A phenylalanine on a helix, with hydrophobic neighbours and an aspartate one turn away, marked the site studied on the target, a DUF1844 domain-containing protein. Nothing was measured in the lab: every structure was predicted, and each effect was judged from the computed interface.

Target sequence: MKPNDDAAMSGEPEQTPERPTPAFGTLLPMRDLAFSMLSLLIETAAGNLHSEAPPRDAAPDLREARCAIDAANALLASVKPILENEATLAIEGMLTQLQIEYVRSLSKTR

Starting minibinder, 81 residues: MSKYARAGQRMAKLWELQGAEEETVRRFIQLAAILHPQKVAKMREKGLSEESIEDANDYYEGYKKGLEKIVEKAQAKKAAQ

A model of the two together, with the target as the first chain:
């Protein structure tokens, strides 16, 4: 006797519509996706410099902060034409301030 | 209002300056609500202070409120049209 309906019971694939992981990342236009990545890189840099983002009692990680700043500047240069001008200026100002904080933190490690 | 809540609101404001659509902003509200408890749990696992956790909570609340204001403004414009 051939098994027959057990395979048919699972014949519909696992089509449970699950949220994409992450909820924002799979179908966004590049304008929104690039902007979210810039925001996350800024937060990451600030957190590793203890600028405005927690945690305040963790040790700073200047290598992580530098990497995040450099990545954000490179990404911004690539996507600047698709961003609104006011958002670009705000991001540039934030990155400039983070760069200043980074250099100041390097001086303290002497 | 704490400086961390203001920092969160400032970060949310960038979405408005970018002209993000209401649906995009709603997706980021949902994502933040999923990720924030995970961030707090990791902070506790690492033994970070309750003061640091409260600062993270303040940042999240400021960010969330800033995004919700963007959604409310978008809904009000649709209702007026």
């Amino acid at each position: 006797m051939k098994p027959n309906d057990d395979a048919a019971m699972s014949g519909e694939p696992e089509q449970t519509p699950e949220r994409p992981t992450p909820a924002f990342g799979t179908l966004l236009p590049m304008r929104d996706l690039a902007f979210s990545m810039l925001s996350l890189l800024i937060e990451t840099a600030a957190g590793n410099l203890h600028s405005e983002a927690p945690p305040r009692d963790a040790a700073p990680d200047l290598r992580e902060a530098r990497c995040a700043i450099d990545a954000a500047n490179a990404l911004l240069a690539s996507v600047k034409p698709i961003l609104e001008n006011e958002a670009t200026l705000a991001i540039e100002g934030m990155l400039t301030q983070l760069q200043i904080e980074y250099v100041r933190s390097l001086s303290k490690t002497r | 209002m704490s400086k961390y809540a203001r920092a969160g609101q400032r970060m949310a404001k960038l979405w408005e300056l970018q002209g993000a659509e209401e649906e995009t902003v709603r997706r980021f509200i949902q994502l933040a609500a999923i990720l924030h408890p995970q961030k707090v749990a990791k902070m506790r696992e690492k033994g970070l202070s309750e003061e640091s956790i409260e600062d993270a909570n303040d940042y999240y609340e400021g960010y969330k409120k800033g995004l919700e204001k963007i959604v409310e403004k978008a809904q009000a414009k649709k209702a007026a049209q």

On the binder's first helix, L14, W15 and Q18 surrounded that phenylalanine, target F35, while Y4 and R10 met target E52. Binder T24 hydrogen-bonded to target D32, and the third helix and preceding loop lay along the target's P54–D57 stretch. Each variant was built from, and compared with, the best design so far, called the reference.

L48V, in the loop before helix 3, was a predicted loss for binding. The leucine had rested against target P55 and D57, and the variant could not be placed reliably. The shorter valine may have lacked the reach for this loop.

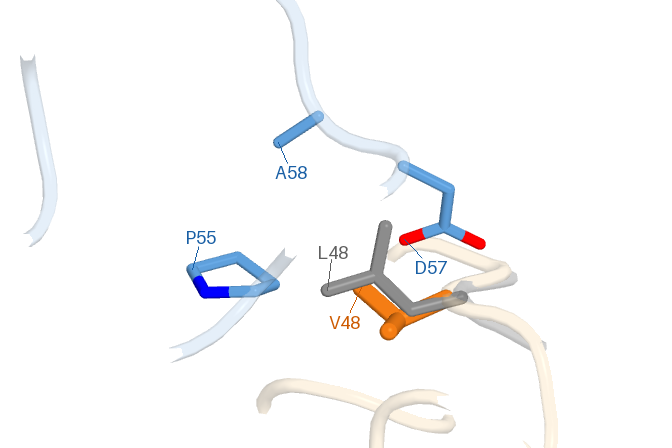
L48V laid onto the reference pose, with the old side chain gray, the new one orange, and target P55, D57 and A58 blue. In every panel, a dashed line is a polar contact in that particular model; the text follows the consensus of the predictions, so the two can differ.

Following I34R, in helix 2, the binder was expected to bind far more tightly. Neither side chain held a steady target contact, so the cause was unclear. Elsewhere, binder E21, T24 and R27 picked up target D32, L28 and P22 respectively, while binder F28 left target L28 and S36. This variant became the reference.

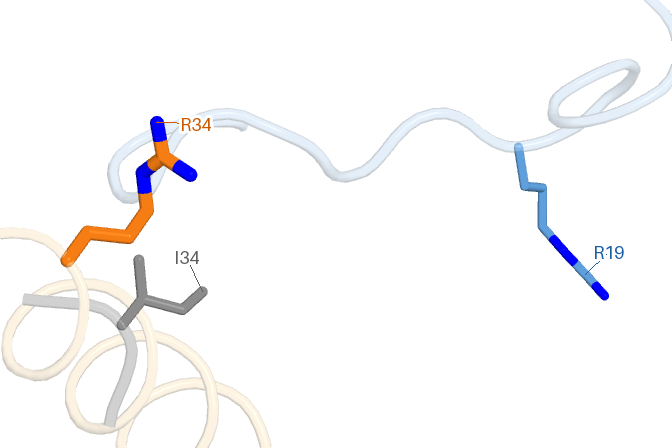
I34R, shown with target R19.

Introducing Y4E and E21R sharply lowered predicted affinity, and no dependable pose emerged. Binder Y4 had lain against target E52 and P54, and the backbone of loop residue E21 had bonded to target D32. Replacing an aromatic ring with an acid beside E52 may have caused repulsion, though the mutations were not separated.

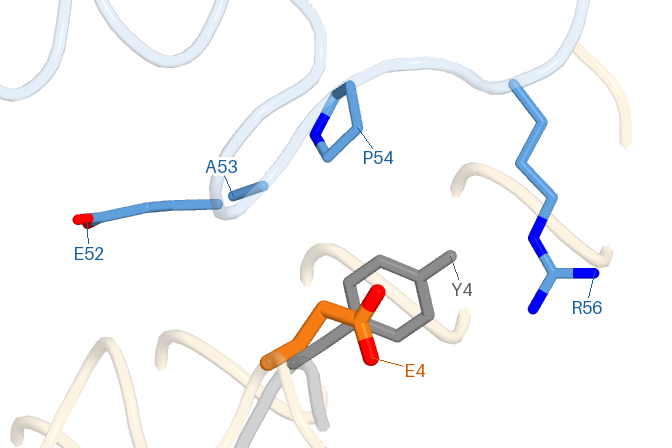
Y4E, shown with target E52, A53, P54 and R56.

The model suggested that Y59R, in helix 3, left affinity higher than before. Tyrosine had simply leaned on target E43. Arginine formed a salt bridge with it, hydrogen-bonded to the backbone of target E52 and touched A53, so a long cation plausibly suited this acidic patch. Binder M11 and L14 also gained packing, and Y59R was carried forward.

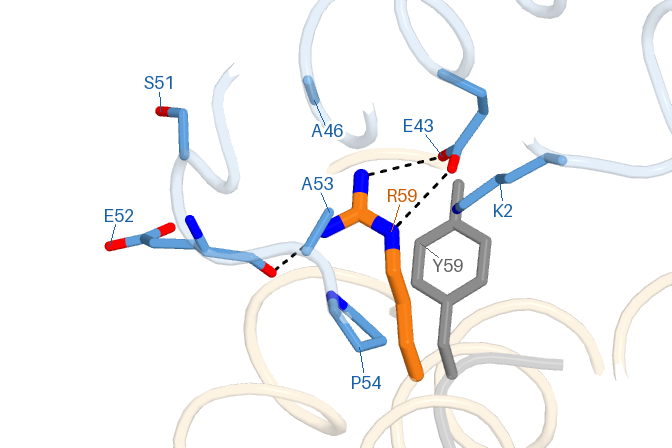
Y59R, shown with target E43, E52, A53 and P54.

L14I with K39D was a large computed loss for binding. Isoleucine kept the leucine's contacts with target F35, A90, I91 and M94 and added A87, while position 39 in helix 2 lost a faint contact with target P54. The binder shifted, taking its Y4 off target P54 and its L48 off target P55. Either the altered branching or the charge reversal could have been responsible.

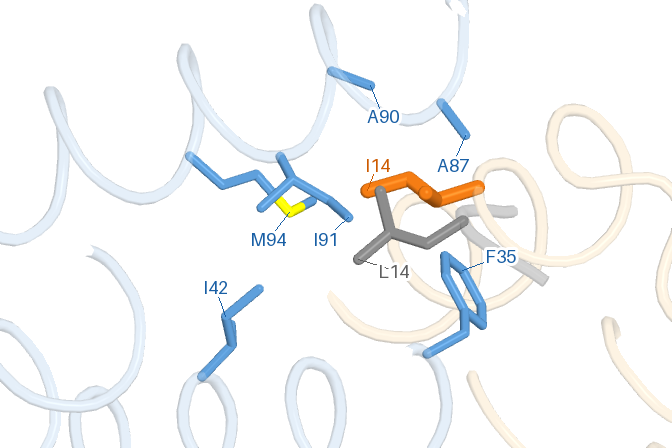
L14I, shown with target F35, A87, A90, I91 and M94.

After E21L, in the loop following helix 1, the binder was predicted to bind far less tightly. Glutamate had only grazed target D32, whereas leucine met target P29 and bonded to D32 through its backbone. These added contacts did not explain the drop.

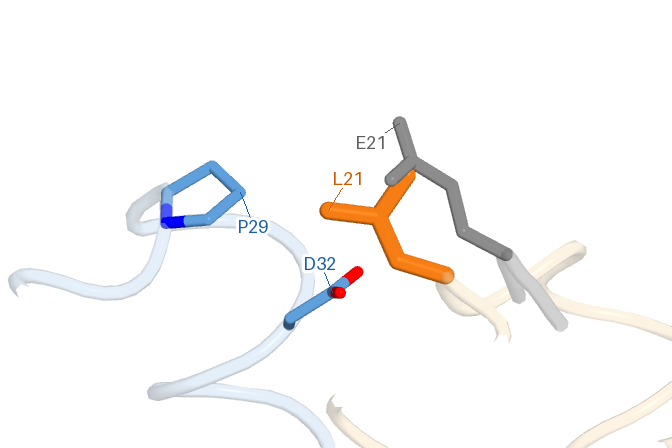
E21L, shown with target P29 and D32.

Putting L14N and W15V into helix 1 greatly lowered modelled affinity and left the binder's placement uncertain. Both original residues had covered target F35, with the leucine also reaching A90, I91 and M94, and the tryptophan S36. A polar amide and a much smaller side chain probably stripped away that hydrophobic cover.

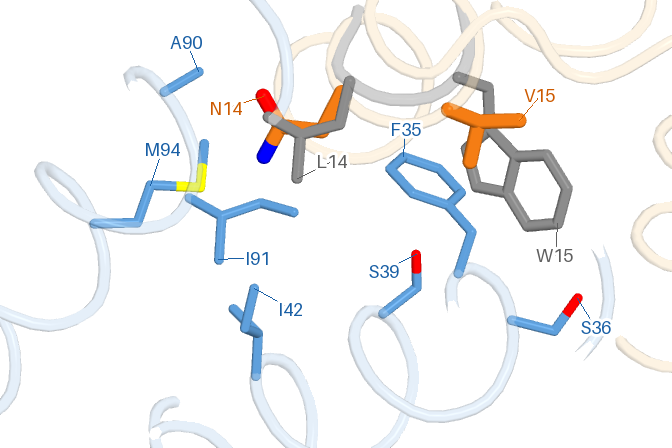
L14N and W15V laid onto the reference pose, with target F35, S36, I91 and M94.

According to the model, R27F in helix 2 left affinity lower than before. Phenylalanine settled against target L28, which arginine had only brushed, but binder L14 lost target A90 and I91, and binder F28 lost target L40. The local gain may have cost better packing elsewhere.

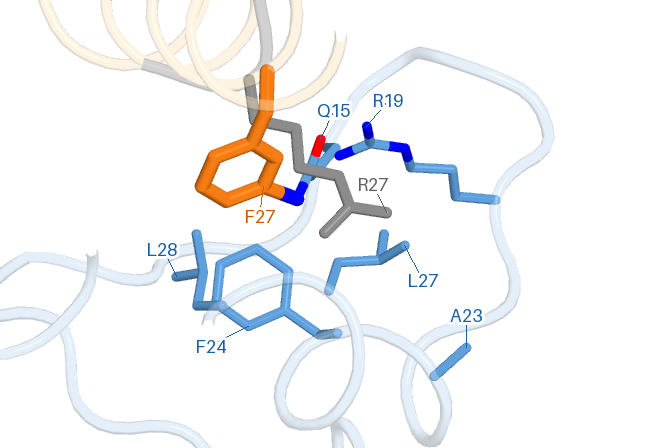
R27F, shown with target F24, L27 and L28.

L48M was a large predicted loss for binding. Methionine only skimmed target P55 and D57, where leucine had sat firmly, and binder S52 lost both its contact with P55 and its hydrogen bond to the target R56 backbone. The flexible, unbranched chain perhaps supported this loop less well.

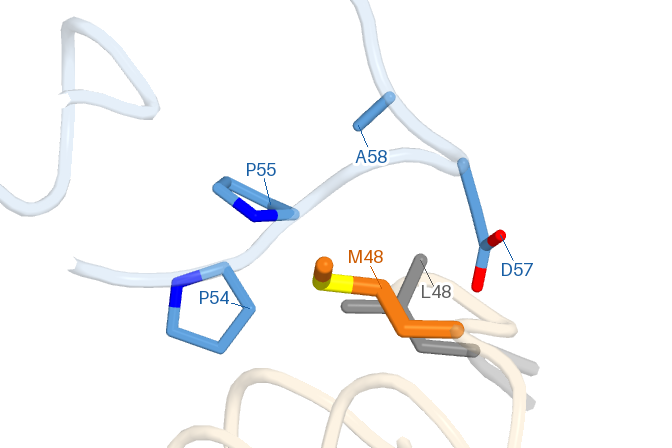
L48M, shown with target P54, P55, D57 and A58.

Following A20P and E21L, the binder was expected to hold the target far less tightly, and its pose was unresolved. In this loop, alanine had made no lasting contact and glutamate had only grazed target D32. E21L had already done comparable harm alone, so the proline was not necessarily at fault.

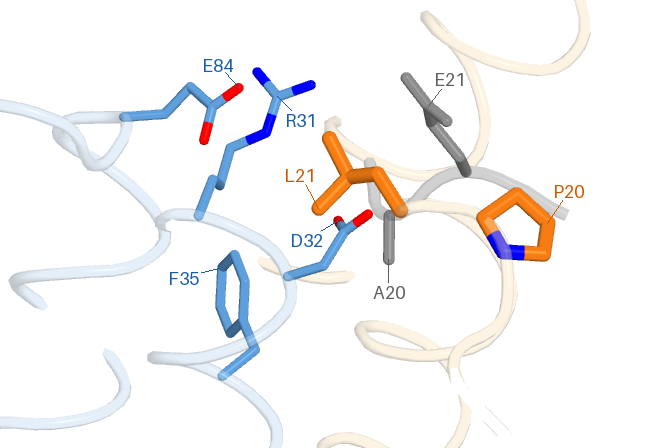
A20P and E21L, shown with target R31, D32 and F35.

Introducing L48M with G62T lowered computed affinity steeply. Methionine kept target D57 but lost P55, while position 62 in helix 3 had no steady contact before or after. Binder Y4, M11 and D55 also lost packing on target E52, M94 and P54 respectively. The threonine evidently did not rescue L48M.

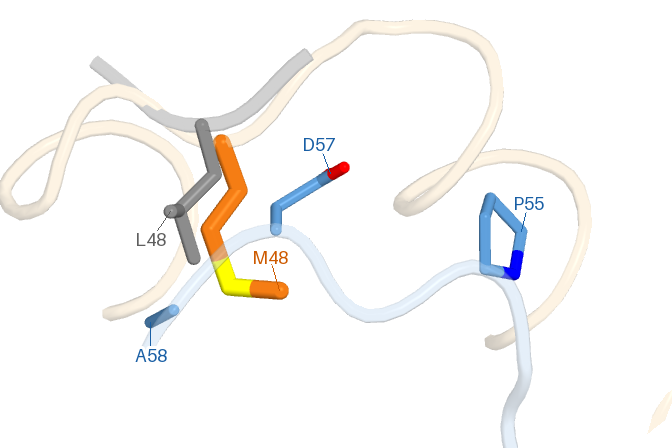
L48M, shown with target P55, D57 and A58.

The model suggested that A20P with A32K left affinity higher than before. Unlike alanine, the proline lay against target D32 and F35, and the flanking backbones of binder G19 and E21 gained hydrogen bonds to target R31 and D32. Position 32 in helix 2 had no steady contact either way. Proline may have stiffened the loop in a useful shape, though its share was not isolated. Both mutations entered the reference.

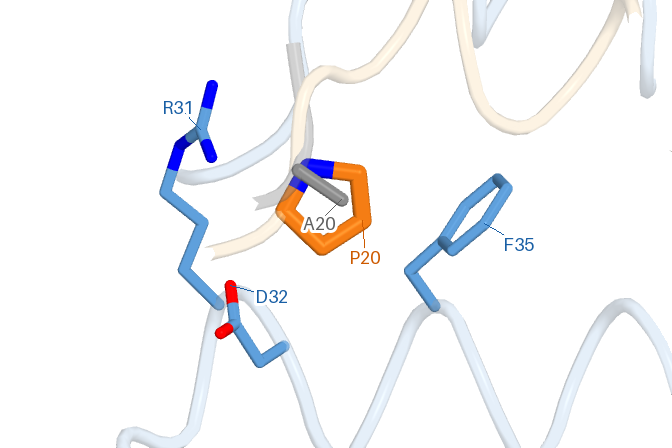
A20P, shown with target R31, D32 and F35.

L14I with Q18R was a large modelled loss for binding. At the end of helix 1, glutamine had fitted among target F35, L83, E84 and A87 and bonded to the E84 backbone. Arginine kept F35 and paired with target D32, but came close to the like charge of target R31. Isoleucine lost target A90 and I91, and the pose moved. Either change could have unseated the helix.

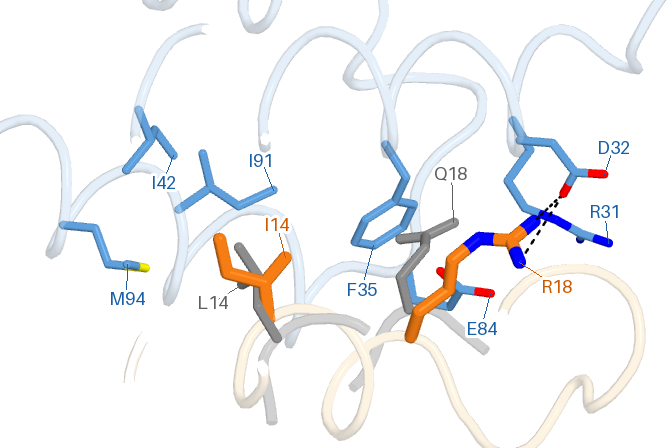
L14I and Q18R, shown with target R31, D32, F35, E84 and M94.

With M11K and T24S, the binder was predicted to bind less tightly. In helix 1, lysine traded methionine's packing on target S39, I42, E43 and M94 for salt bridges to E43 and E52, while binder R10 lost its own bridge to E52. In helix 2, serine kept the bond to target D32 but, lacking threonine's methyl, lost target L28. The new charge pairs apparently did not repay these losses.

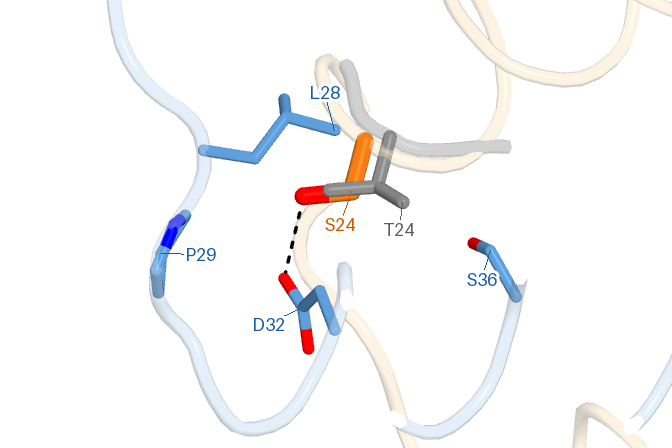
T24S, shown with target L28, P29, D32 and S36.

Introducing Q18P greatly lowered predicted affinity, with no trustworthy pose. Proline could not reproduce glutamine's side-chain hydrogen bond to the target E84 backbone, and it probably also distorted the end of helix 1 beside target F35.

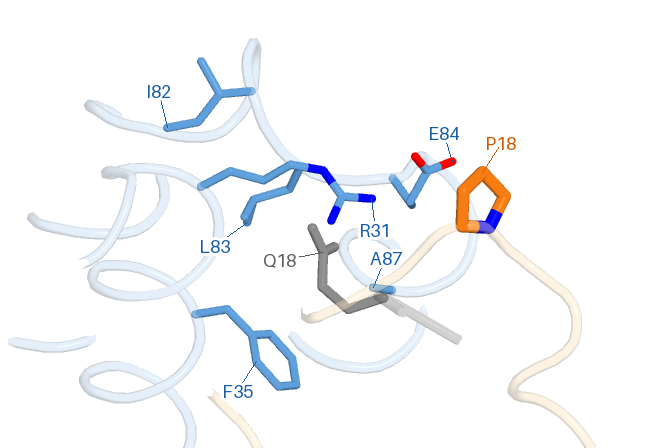
Q18P laid onto the reference pose, with target R31, F35, L83, E84 and A87.

The model indicated that R59N left affinity about where it was. Asparagine touched target P54 and gave up arginine's links to E43, E52 and A53. Binder K32 now formed a salt bridge with target E43, which may have compensated. The reference kept R59.

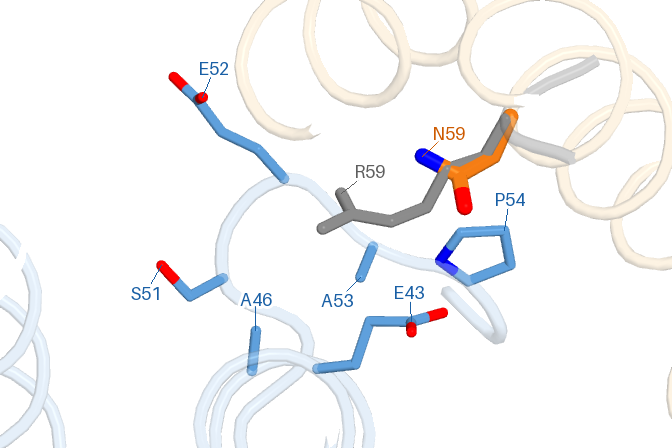
R59N, shown with target E43, E52, A53 and P54.

S49R, in the loop before helix 3, was roughly binding-neutral in the prediction and was not kept. Arginine rested on target D57, which serine had scarcely reached, but formed no salt bridge despite the opposite charges.

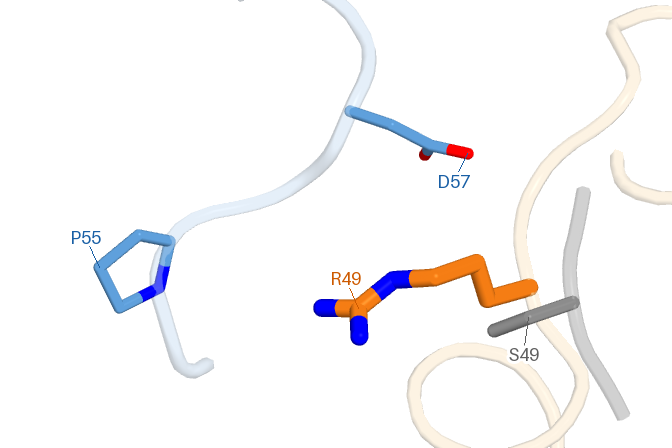
S49R, shown with target P55 and D57.

Following R59Q, the binder was expected to bind about as tightly as the reference, which stayed unchanged. Glutamine lost the bridge to target E43 and only brushed E52, A53 and P54. Binder K32 again paired with E43, suggesting that the positive charge could come from either helix.

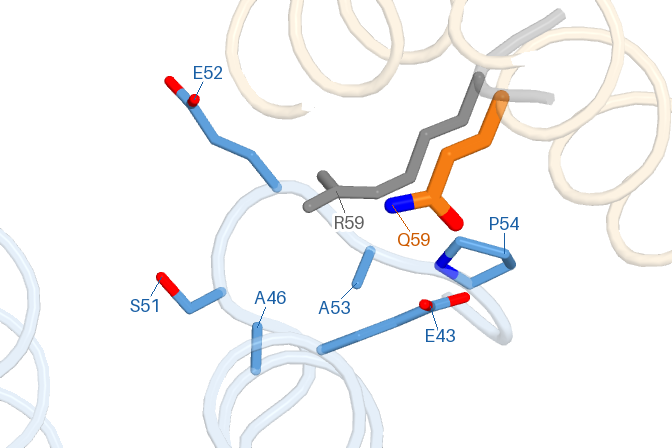
R59Q, shown with target E43, E52, A53 and P54.

Introducing E21R and L31F kept modelled affinity about level, and neither was retained. Arginine preserved the backbone bond to target D32, adding a salt bridge to it and contact with P29. In helix 2, phenylalanine kept target F24 and added L40. This tolerance hinted that Y4E had driven the earlier loss alongside E21R, although the backgrounds differed.

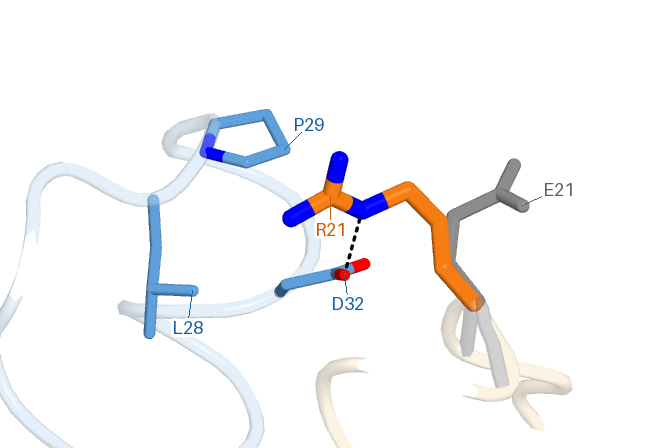
E21R, shown with target L28, P29 and D32.

The best design carried A20P, A32K, I34R and Y59R. Its interface was modelled with confidence, and it was predicted to bind far better than the start.

Final sequence: MSKYARAGQRMAKLWELQGPEEETVRRFIQLKARLHPQKVAKMREKGLSEESIEDANDRYEGYKKGLEKIVEKAQAKKAAQ

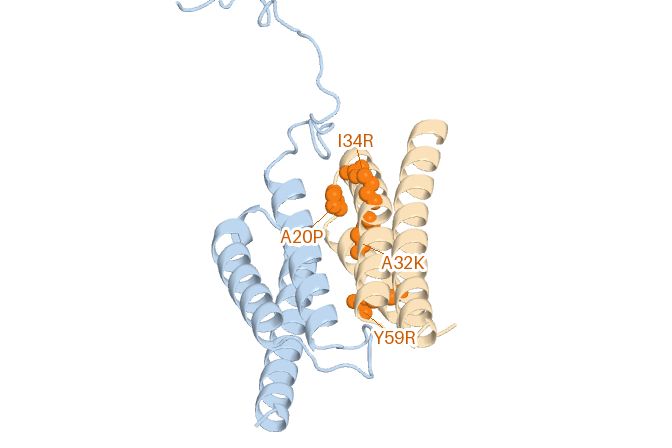
The final complex, with the target pale blue, the binder pale orange and the side chains changed from the start as orange spheres.

Overall, the predictions favored hydrophobic cover over target F35 and its neighbours, supplied by binder M11, L14 and W15, with neutral Q18 bonding to the target E84 backbone. Beside target R31 and D32, they favored a loop with proline at binder position 20 and backbone groups free to hydrogen-bond, followed by threonine at 24. Along the target's E52–D57 loop, they preferred leucine at binder position 48 and probably an aromatic ring at 4. Target E43 appeared to want a positive partner, from binder R59 or alternatively K32. Arginine at binder position 34 was strongly favored despite having no steady contact.

The predictions argued against valine or methionine at binder position 48, proline at 18, leucine at 21 and phenylalanine at 27. From paired mutations only, they also disfavored charges at 4, 11 or 18 and reshaping of L14 and W15. An added local contact was no guarantee of improvement, particularly when packing elsewhere was lost.